A bulky tryptophan on a helix of the target, L-rhamnose mutarotase, marked the site where a nanobody rested its third binding loop, CDR3. Every structure and binding outcome described here was computed, and none was tested by experiment.

Target sequence: MQRYGQIIKIKKEKIEEYKELHTKPYEGVCEMIKECNIQNYSIYLFGEYLFAYFEYIGADFEADMAKMARDESTQKWWKVTDPCQISLGYAGQKWLNMEEVFHLD

Starting nanobody: QVQLVESGGGMVQPGGSLRLSCAASGFEFQYAAMSWVRRAPGKGPEWVSTIMAAGGYTDYADSVKGRFTISRDNAKNTLYLQMNSLKPEDTALYYCAKLLPMGGGDLAYWGQGTQVTVSS

Backbone model:
Amino acid sequence: MQRYGQIIKIKKEKIEEYKELHTKPYEGVCEMIKECNIQNYSIYLFGEYLFAYFEYIGADFEADMAKMARDESTQKWWKVTDPCQISLGYAGQKWLNMEEVFHLD
Amino acid sequence: QVQLVESGGGMVQPGGSLRLSCAASGFEFQYAAMSWVRRAPGKGPEWVSTIMAAGGYTDYADSVKGRFTISRDNAKNTLYLQMNSLKPEDTALYYCAKLLPMGGGDLAYWGQGTQVTVSS
Repeated sequence: MQRYGQIIKIKKEKIEEYKELHTKPYEGVCEMIKECNIQNYSIYLFGEYLFAYFEYIGADFEADMAKMARDESTQKWWKVTDPCQISLGYAGQKWLNMEEVFHLD
Repeated sequence: QVQLVESGGGMVQPGGSLRLSCAASGFEFQYAAMSWVRRAPGKGPEWVSTIMAAGGYTDYADSVKGRFTISRDNAKNTLYLQMNSLKPEDTALYYCAKLLPMGGGDLAYWGQGTQVTVSS
């Protein structure tokens, strides 16, 4: 199992839209996330930043991410969520991985 | 196996233009988000631009906004960067990068880069 802590910036004017979108994600999006071996996925808001935590329990992260990228429901979902966010990654990835400094089972 | 090969760099005068290309293979290019990243002499990597797979959403670093245009041709598995109004500070080794959904920066793939030199 791999744990991911991630951070991204959100456009101030898009905060309410982003929160509303996540009250009812598009049909099939959450199912695809589970099919890609992702669990305990939470997104937190503080100021103009979002923090995510999730666990990956699969065997091939790249293959599961390729499966997610092909999914039509997921593509439609990213079309509305991507414009709300401001990339923080060094290679332009939307979410930036944070260093894990402590873990307790 | 992921392969990314950048080309189209060279020397150009300030105010000039160049078009960079990145030939991609070994993955489903049409579904991948792609970026340009540059490394100036003595400096760390600097993000330049990203194009998402779905819907063609693009974003740019403030330093290049209005001068550079990222694009892609999914039929040719090729990523482009049109660079206009070039400045000496744009001198760098330019890399294209394949991004993974939810992977963060730790799982991105990079090519070998193409050199852009803007001399006054």

Residues are numbered sequentially along each chain, without an antibody numbering scheme. In the starting model, the binder's P101 lay against that tryptophan, W78, while its neighbor M102 sat among the target's I38, Y41, F54, M65 and M68. Each variant was made from the parent sequence, meaning the best design up to that point, and compared with it.

## E28->G + P101->I

Given E28->G + P101->I, the variant was expected to fall far short of the parent sequence in binding. E28 in CDR1 had formed a salt bridge with target R70, and P101 had rested against target M65 and W78. The variant could not be placed reliably, so its contacts were unknown. Losing either the charge pair or proline's constraint on the loop could have been responsible.

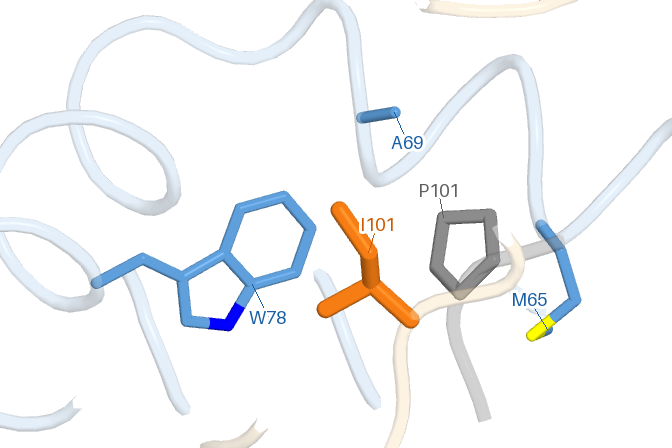
P101->I is shown with the old side chain in gray, the new one in orange, and target M65, A69 and W78 in blue. Dashes in these pictures mark polar contacts in a single prediction; the description keeps to bonds found in a majority of the models.

## M52->T + G103->T

The pair M52->T + G103->T gave a much looser predicted binder than the parent sequence. In CDR2, M52 had leaned on target D82, which the shorter threonine only grazed. In CDR3, T103 kept glycine's backbone hydrogen bond to target N97. Packing against target R70 and P83 was lost elsewhere, suggesting a disturbance beyond the mutated positions.

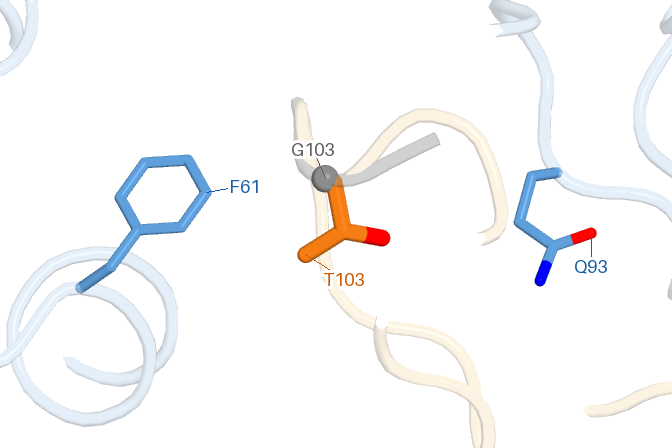
G103->T is shown with target F61 and Q93.

## S35->M + D106->L

With S35->M + D106->L, modeled binding was weaker than the parent's. S35 in CDR1 had hydrogen-bonded to the backbone of target A91, and D106 in CDR3 to target N97. Both replacements merely brushed the target, so the variant apparently surrendered polar bonds for little hydrophobic contact.

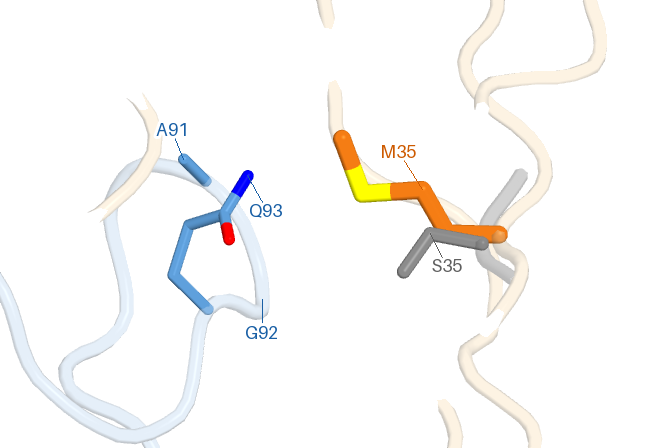
S35->M is shown with target A91, G92 and Q93.

## Y57->S

For binding to the target, Y57->S was predicted to be roughly neutral. The CDR2 tyrosine had lain against target D82 and P83, whereas serine made no lasting contact. This implied that the ring contributed little in that design, a reminder that touching the target need not mean holding it. The starting nanobody remained the parent sequence.

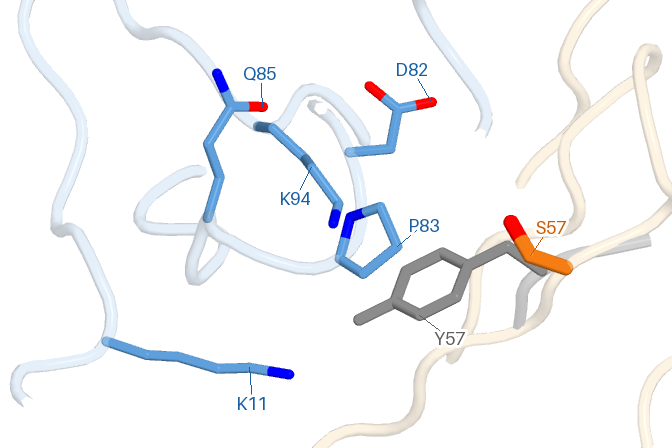
Y57->S is shown with target K11, D82, P83, Q85 and K94.

## M52->Y + A108->D

Relative to the parent sequence, M52->Y + A108->D improved computed binding. Where methionine had touched target D82, Y52 lay along target K94 and hydrogen-bonded to the backbone of target G92. In CDR3, A108 had lacked a steady partner, while D108 hydrogen-bonded to target Q93. Both new side chains offered polar groups to the same target loop, so either could have supplied the gain. Both were carried forward.

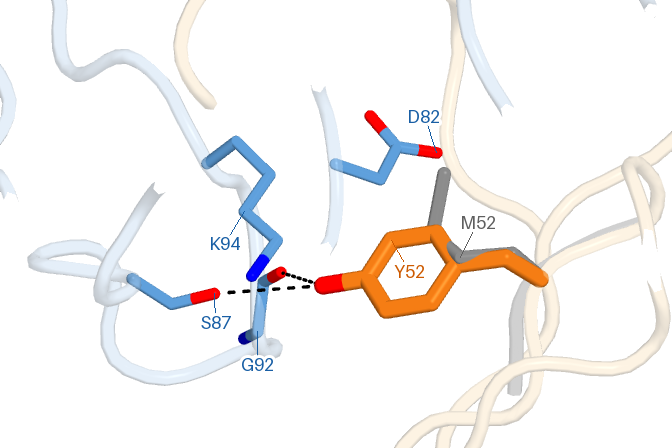
M52->Y is shown with target D82, S87, G92 and K94.

## S35->M + D108->T

Given S35->M + D108->T, the variant was expected to bind less well than its parent. S35 and D108 gave up their hydrogen bonds to target A91 and Q93, and both replacements settled against target G92. The binder's framework residues V37 and W47 also lost contact with target A91, perhaps because the longer methionine changed how that loop was seated.

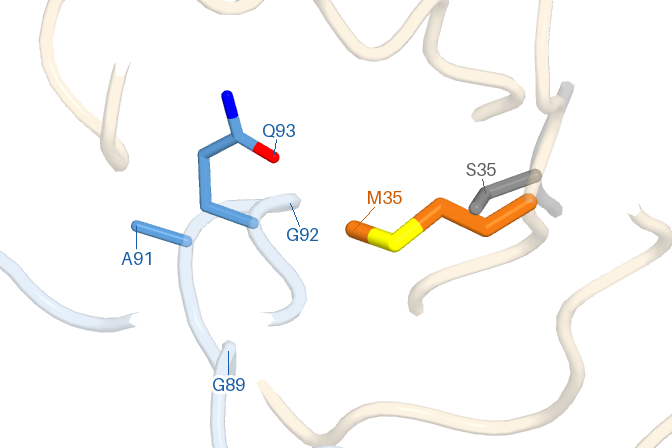
S35->M is shown with target G89, A91, G92 and Q93.

## L99->Y + G103->Q

The CDR3 pair L99->Y + G103->Q produced a looser predicted binder than the parent sequence. Position 99 stayed against target Q93 but exchanged target A91 for G92. Q103 reached target F61 and lost the backbone bond to target N97, as the binder's G104 and D106 also lost their bonds to that asparagine. New contacts elsewhere apparently did not make up for this disrupted network.

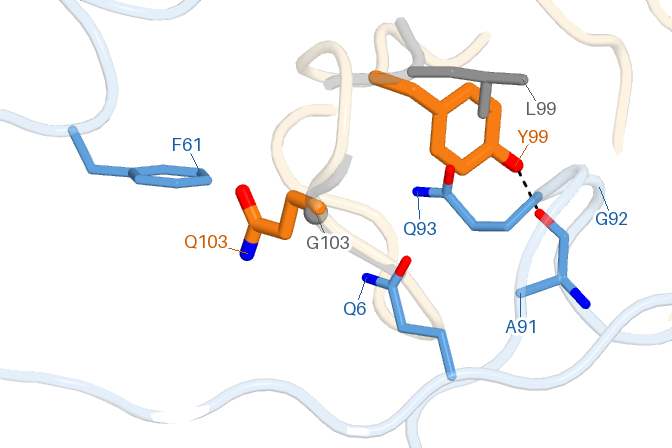
L99->Y + G103->Q is shown with target Q6, F61, A91, G92 and Q93.

## Y52->D + G105->N

With Y52->D + G105->N, the model indicated weaker binding than the parent's. D52 kept neither of tyrosine's contacts with target G92 and K94. In CDR3, where glycine had only skimmed the surface, N105 met target Q93 and L96 and hydrogen-bonded to the backbone of target N97. Losing the tyrosine may have outweighed those additions, although the binder's L99 and G104 lost contacts too.

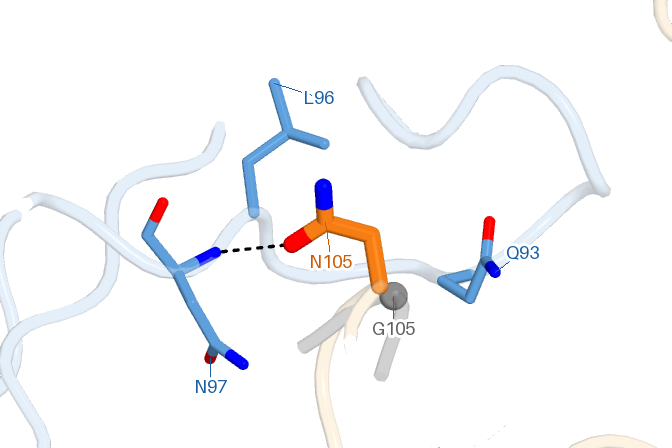
G105->N is shown with target Q93, L96 and N97.

## Y31->D + L100->I

For predicted binding, Y31->D + L100->I was detrimental. Y31 in CDR1 had spread across target A69, R70 and Q75, while aspartate engaged only R70, through packing and a salt bridge. The binder's E28 lost its own bridge to that arginine, so the charge pair had simply changed hands. Since I100 in CDR3 retained leucine's contacts with target F61, E62 and M65, the missing ring seemed the likelier cause.

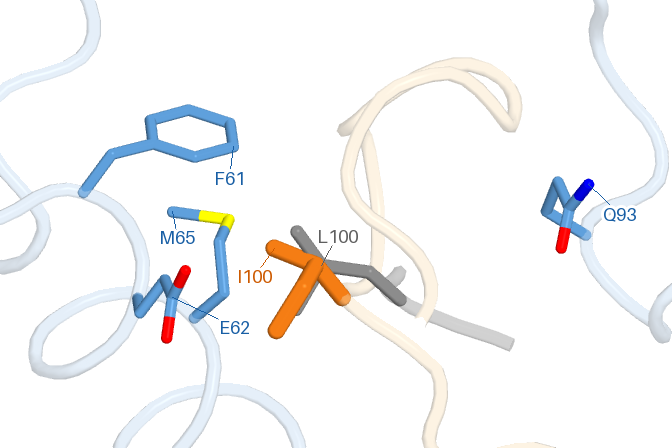
L100->I is shown with target F61, E62, M65 and Q93.

## Y57->V + G103->D

Relative to the parent sequence, computed binding deteriorated with Y57->V + G103->D. Valine lost tyrosine's contact with target P83, and D103 traded the backbone bond to target N97 for contact with target F61. Removing the ring at position 57 had mattered little earlier, which pointed toward the aspartate. Its negative charge may have been poorly suited to a helix bearing target E62.

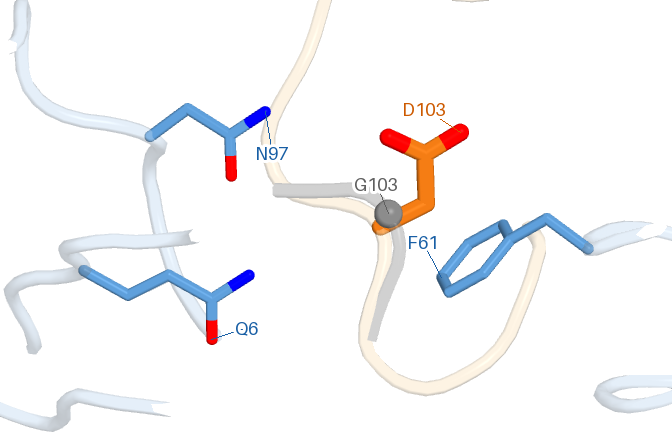
G103->D is shown with target Q6, F61 and N97.

## M102->W

Given M102->W, the variant was expected to fall short of the parent sequence in binding. Tryptophan kept methionine's backbone bond to target Q6 and all its hydrophobic partners, and even reached target I33. However, the binder's L100 lost contact with target F61 and M65, and G103 lost its bond to target N97. The rigid ring probably fitted the pocket at its neighbors' expense, where flexible methionine could adapt.

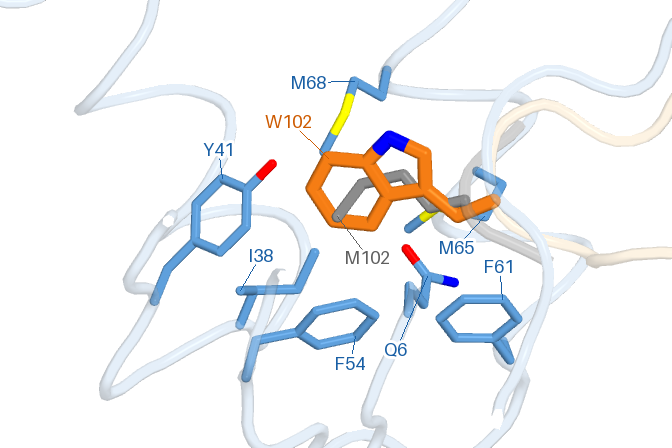
M102->W is shown with target Q6, I38, Y41, F54, F61, M65 and M68.

## Y52->E + G104->S

The combination Y52->E + G104->S yielded a looser predicted binder than the parent sequence. Glutamate gave up tyrosine's contacts with target G92 and K94 and sat near target D82, where like charges presumably repelled. In CDR3, S104 touched target N97 but lacked glycine's backbone-to-backbone bond with it, possibly because serine allows fewer backbone shapes.

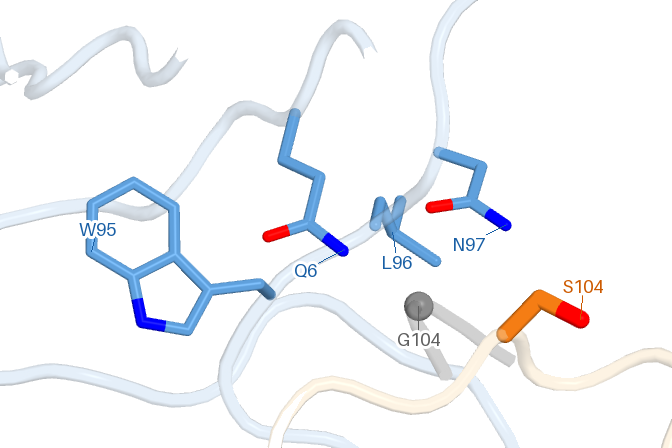
G104->S is shown with target Q6, W95, L96 and N97.

## Y109->T

With Y109->T, modeled binding was weaker than the parent's. This CDR3 tyrosine had both pressed against target E62 and hydrogen-bonded to it, while threonine found no stable partner. The bond from the binder's D108 to target Q93 also disappeared. As the only mutation, it suggested that tyrosine's reach mattered, since a hydroxyl on a short side chain did not substitute.

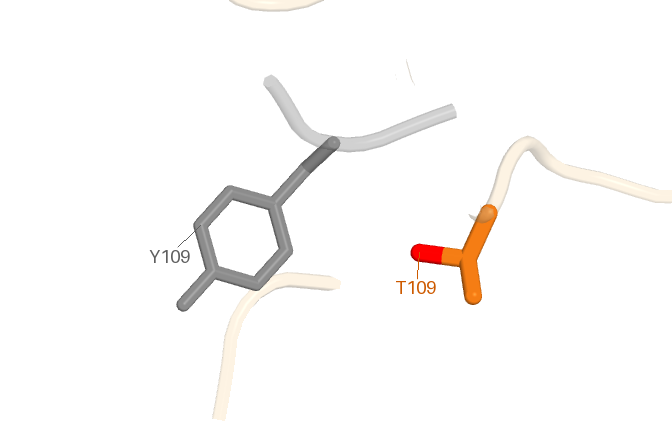
Y109->T is shown with the old binder laid onto the new pose and no target residue near enough to draw.

## L100->I + G103->R

For binding to the target, L100->I + G103->R was predicted to be beneficial. I100 preserved leucine's contacts with target F61, E62 and M65. R103 kept the backbone bond to target N97 and added a salt bridge to target E62, which threonine, glutamine and aspartate could not offer. Charge complementarity was therefore a plausible explanation, although neither mutation was tried alone. Both entered the parent sequence.

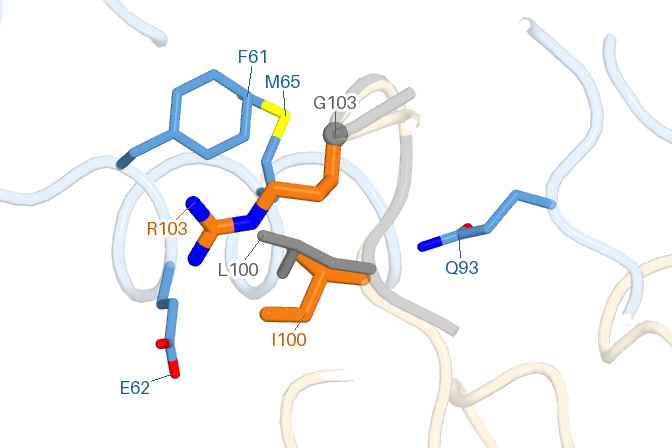
L100->I + G103->R is shown with target F61, E62, M65 and Q93.

## S35->Q

Relative to the parent sequence, computed binding improved with S35->Q. The hydrogen bond from position 35 moved from the backbone of target A91 to that of G92. The binder's W47 gained contacts with target S87, G89 and Y90, while Y52 lost its own bond to target G92. Glutamine resembles methionine in length but ends in an amide, which probably suited the loop's exposed backbone. The mutation was carried forward.

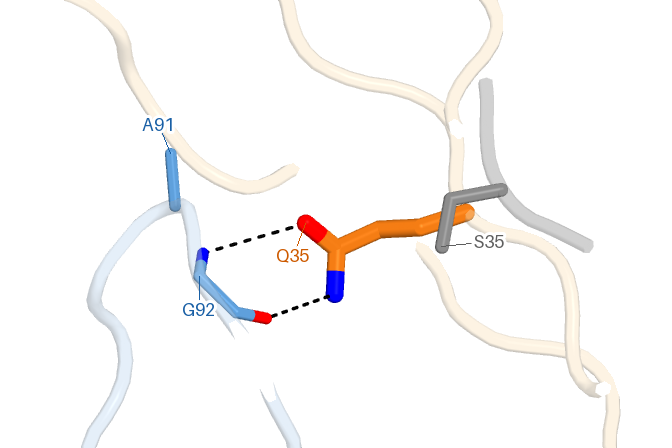
S35->Q is shown with target A91 and G92.

## Y31->V + Y109->R

Given Y31->V + Y109->R, the variant was expected to bind far less well than its parent. V31 still touched target A69 but no longer reached target R70 or Q75. R109 replaced tyrosine's packing and hydrogen bond at target E62 with a salt bridge, and the binder's D108 lost its bond to target Q93. A favorable charge apparently could not compensate for removing both aromatic rings.

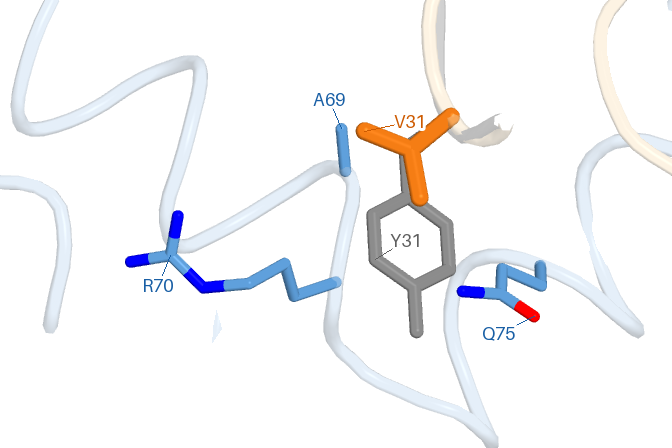
Y31->V is shown with target A69, R70 and Q75.

## Y52->D + Y109->E

The pair Y52->D + Y109->E made a much looser predicted binder than the parent sequence. Y52 had lain against target D82 and K94, and Y109 against target E62, but neither replacement held a steady contact. The binder's A54 also came away from target Q75, W78 and K79. Each mutation put an acid where a ring had met an acidic target residue, so repulsion may have compounded the lost packing.

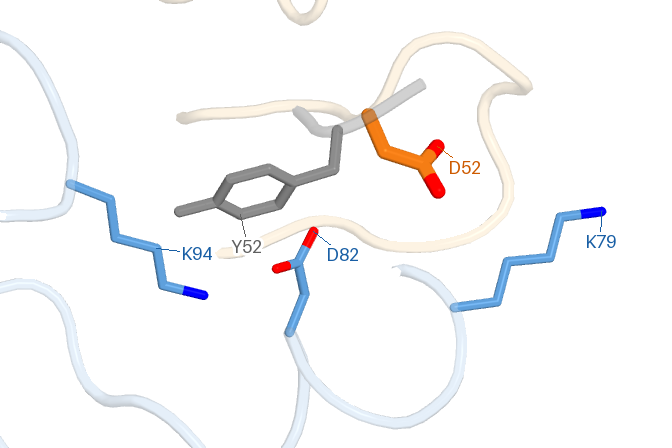
Y52->D is shown with target K79, D82 and K94.

## The resulting design and its lessons

The best design carried S35->Q + M52->Y + L100->I + G103->R + A108->D. It was predicted to bind far better than the starting nanobody, and its interface was modeled with confidence.

Final nanobody: QVQLVESGGGMVQPGGSLRLSCAASGFEFQYAAMQWVRRAPGKGPEWVSTIYAAGGYTDYADSVKGRFTISRDNAKNTLYLQMNSLKPEDTALYYCAKLIPMRGGDLDYWGQGTQVTVSS

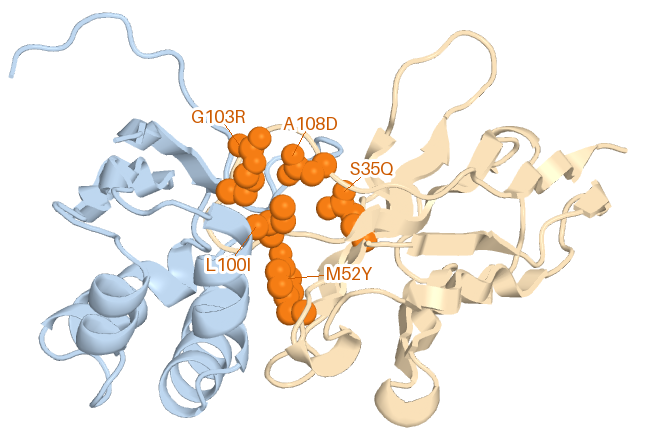
The whole final complex is shown with the target in pale blue, the binder in pale orange, and the side chains that differ from the start as orange spheres.

The predictions favored a hydrophobic CDR3 core, with flexible M102 in the target's pocket, P101 against target W78, and an aliphatic residue at position 100 against target F61 and M65. Next to this core, they favored a binder backbone able to hydrogen-bond to target N97, with glycine at 104 and arginine at 103. The arginine's role remained uncertain, because in the final model it lay against target F61 and Q93 without the salt bridge to E62.

Along the target loop containing G92 and Q93, the favored binder offered polar side chains, Q35 and D108, beside framework packing from V37 and W47. Of the retained mutations, only S35->Q was shown to help the prediction by itself. Tyrosines were favored at binder positions 31, 52 and 109, with the most direct evidence at 109, whereas Y57 appeared dispensable in the starting design.

The predictions disfavored tryptophan at binder position 102 and threonine at 109. On the less direct evidence of paired mutations, they also argued against methionine at 35 and against acids at 52, 103 or 109, the positions near the target's own acids D82 and E62.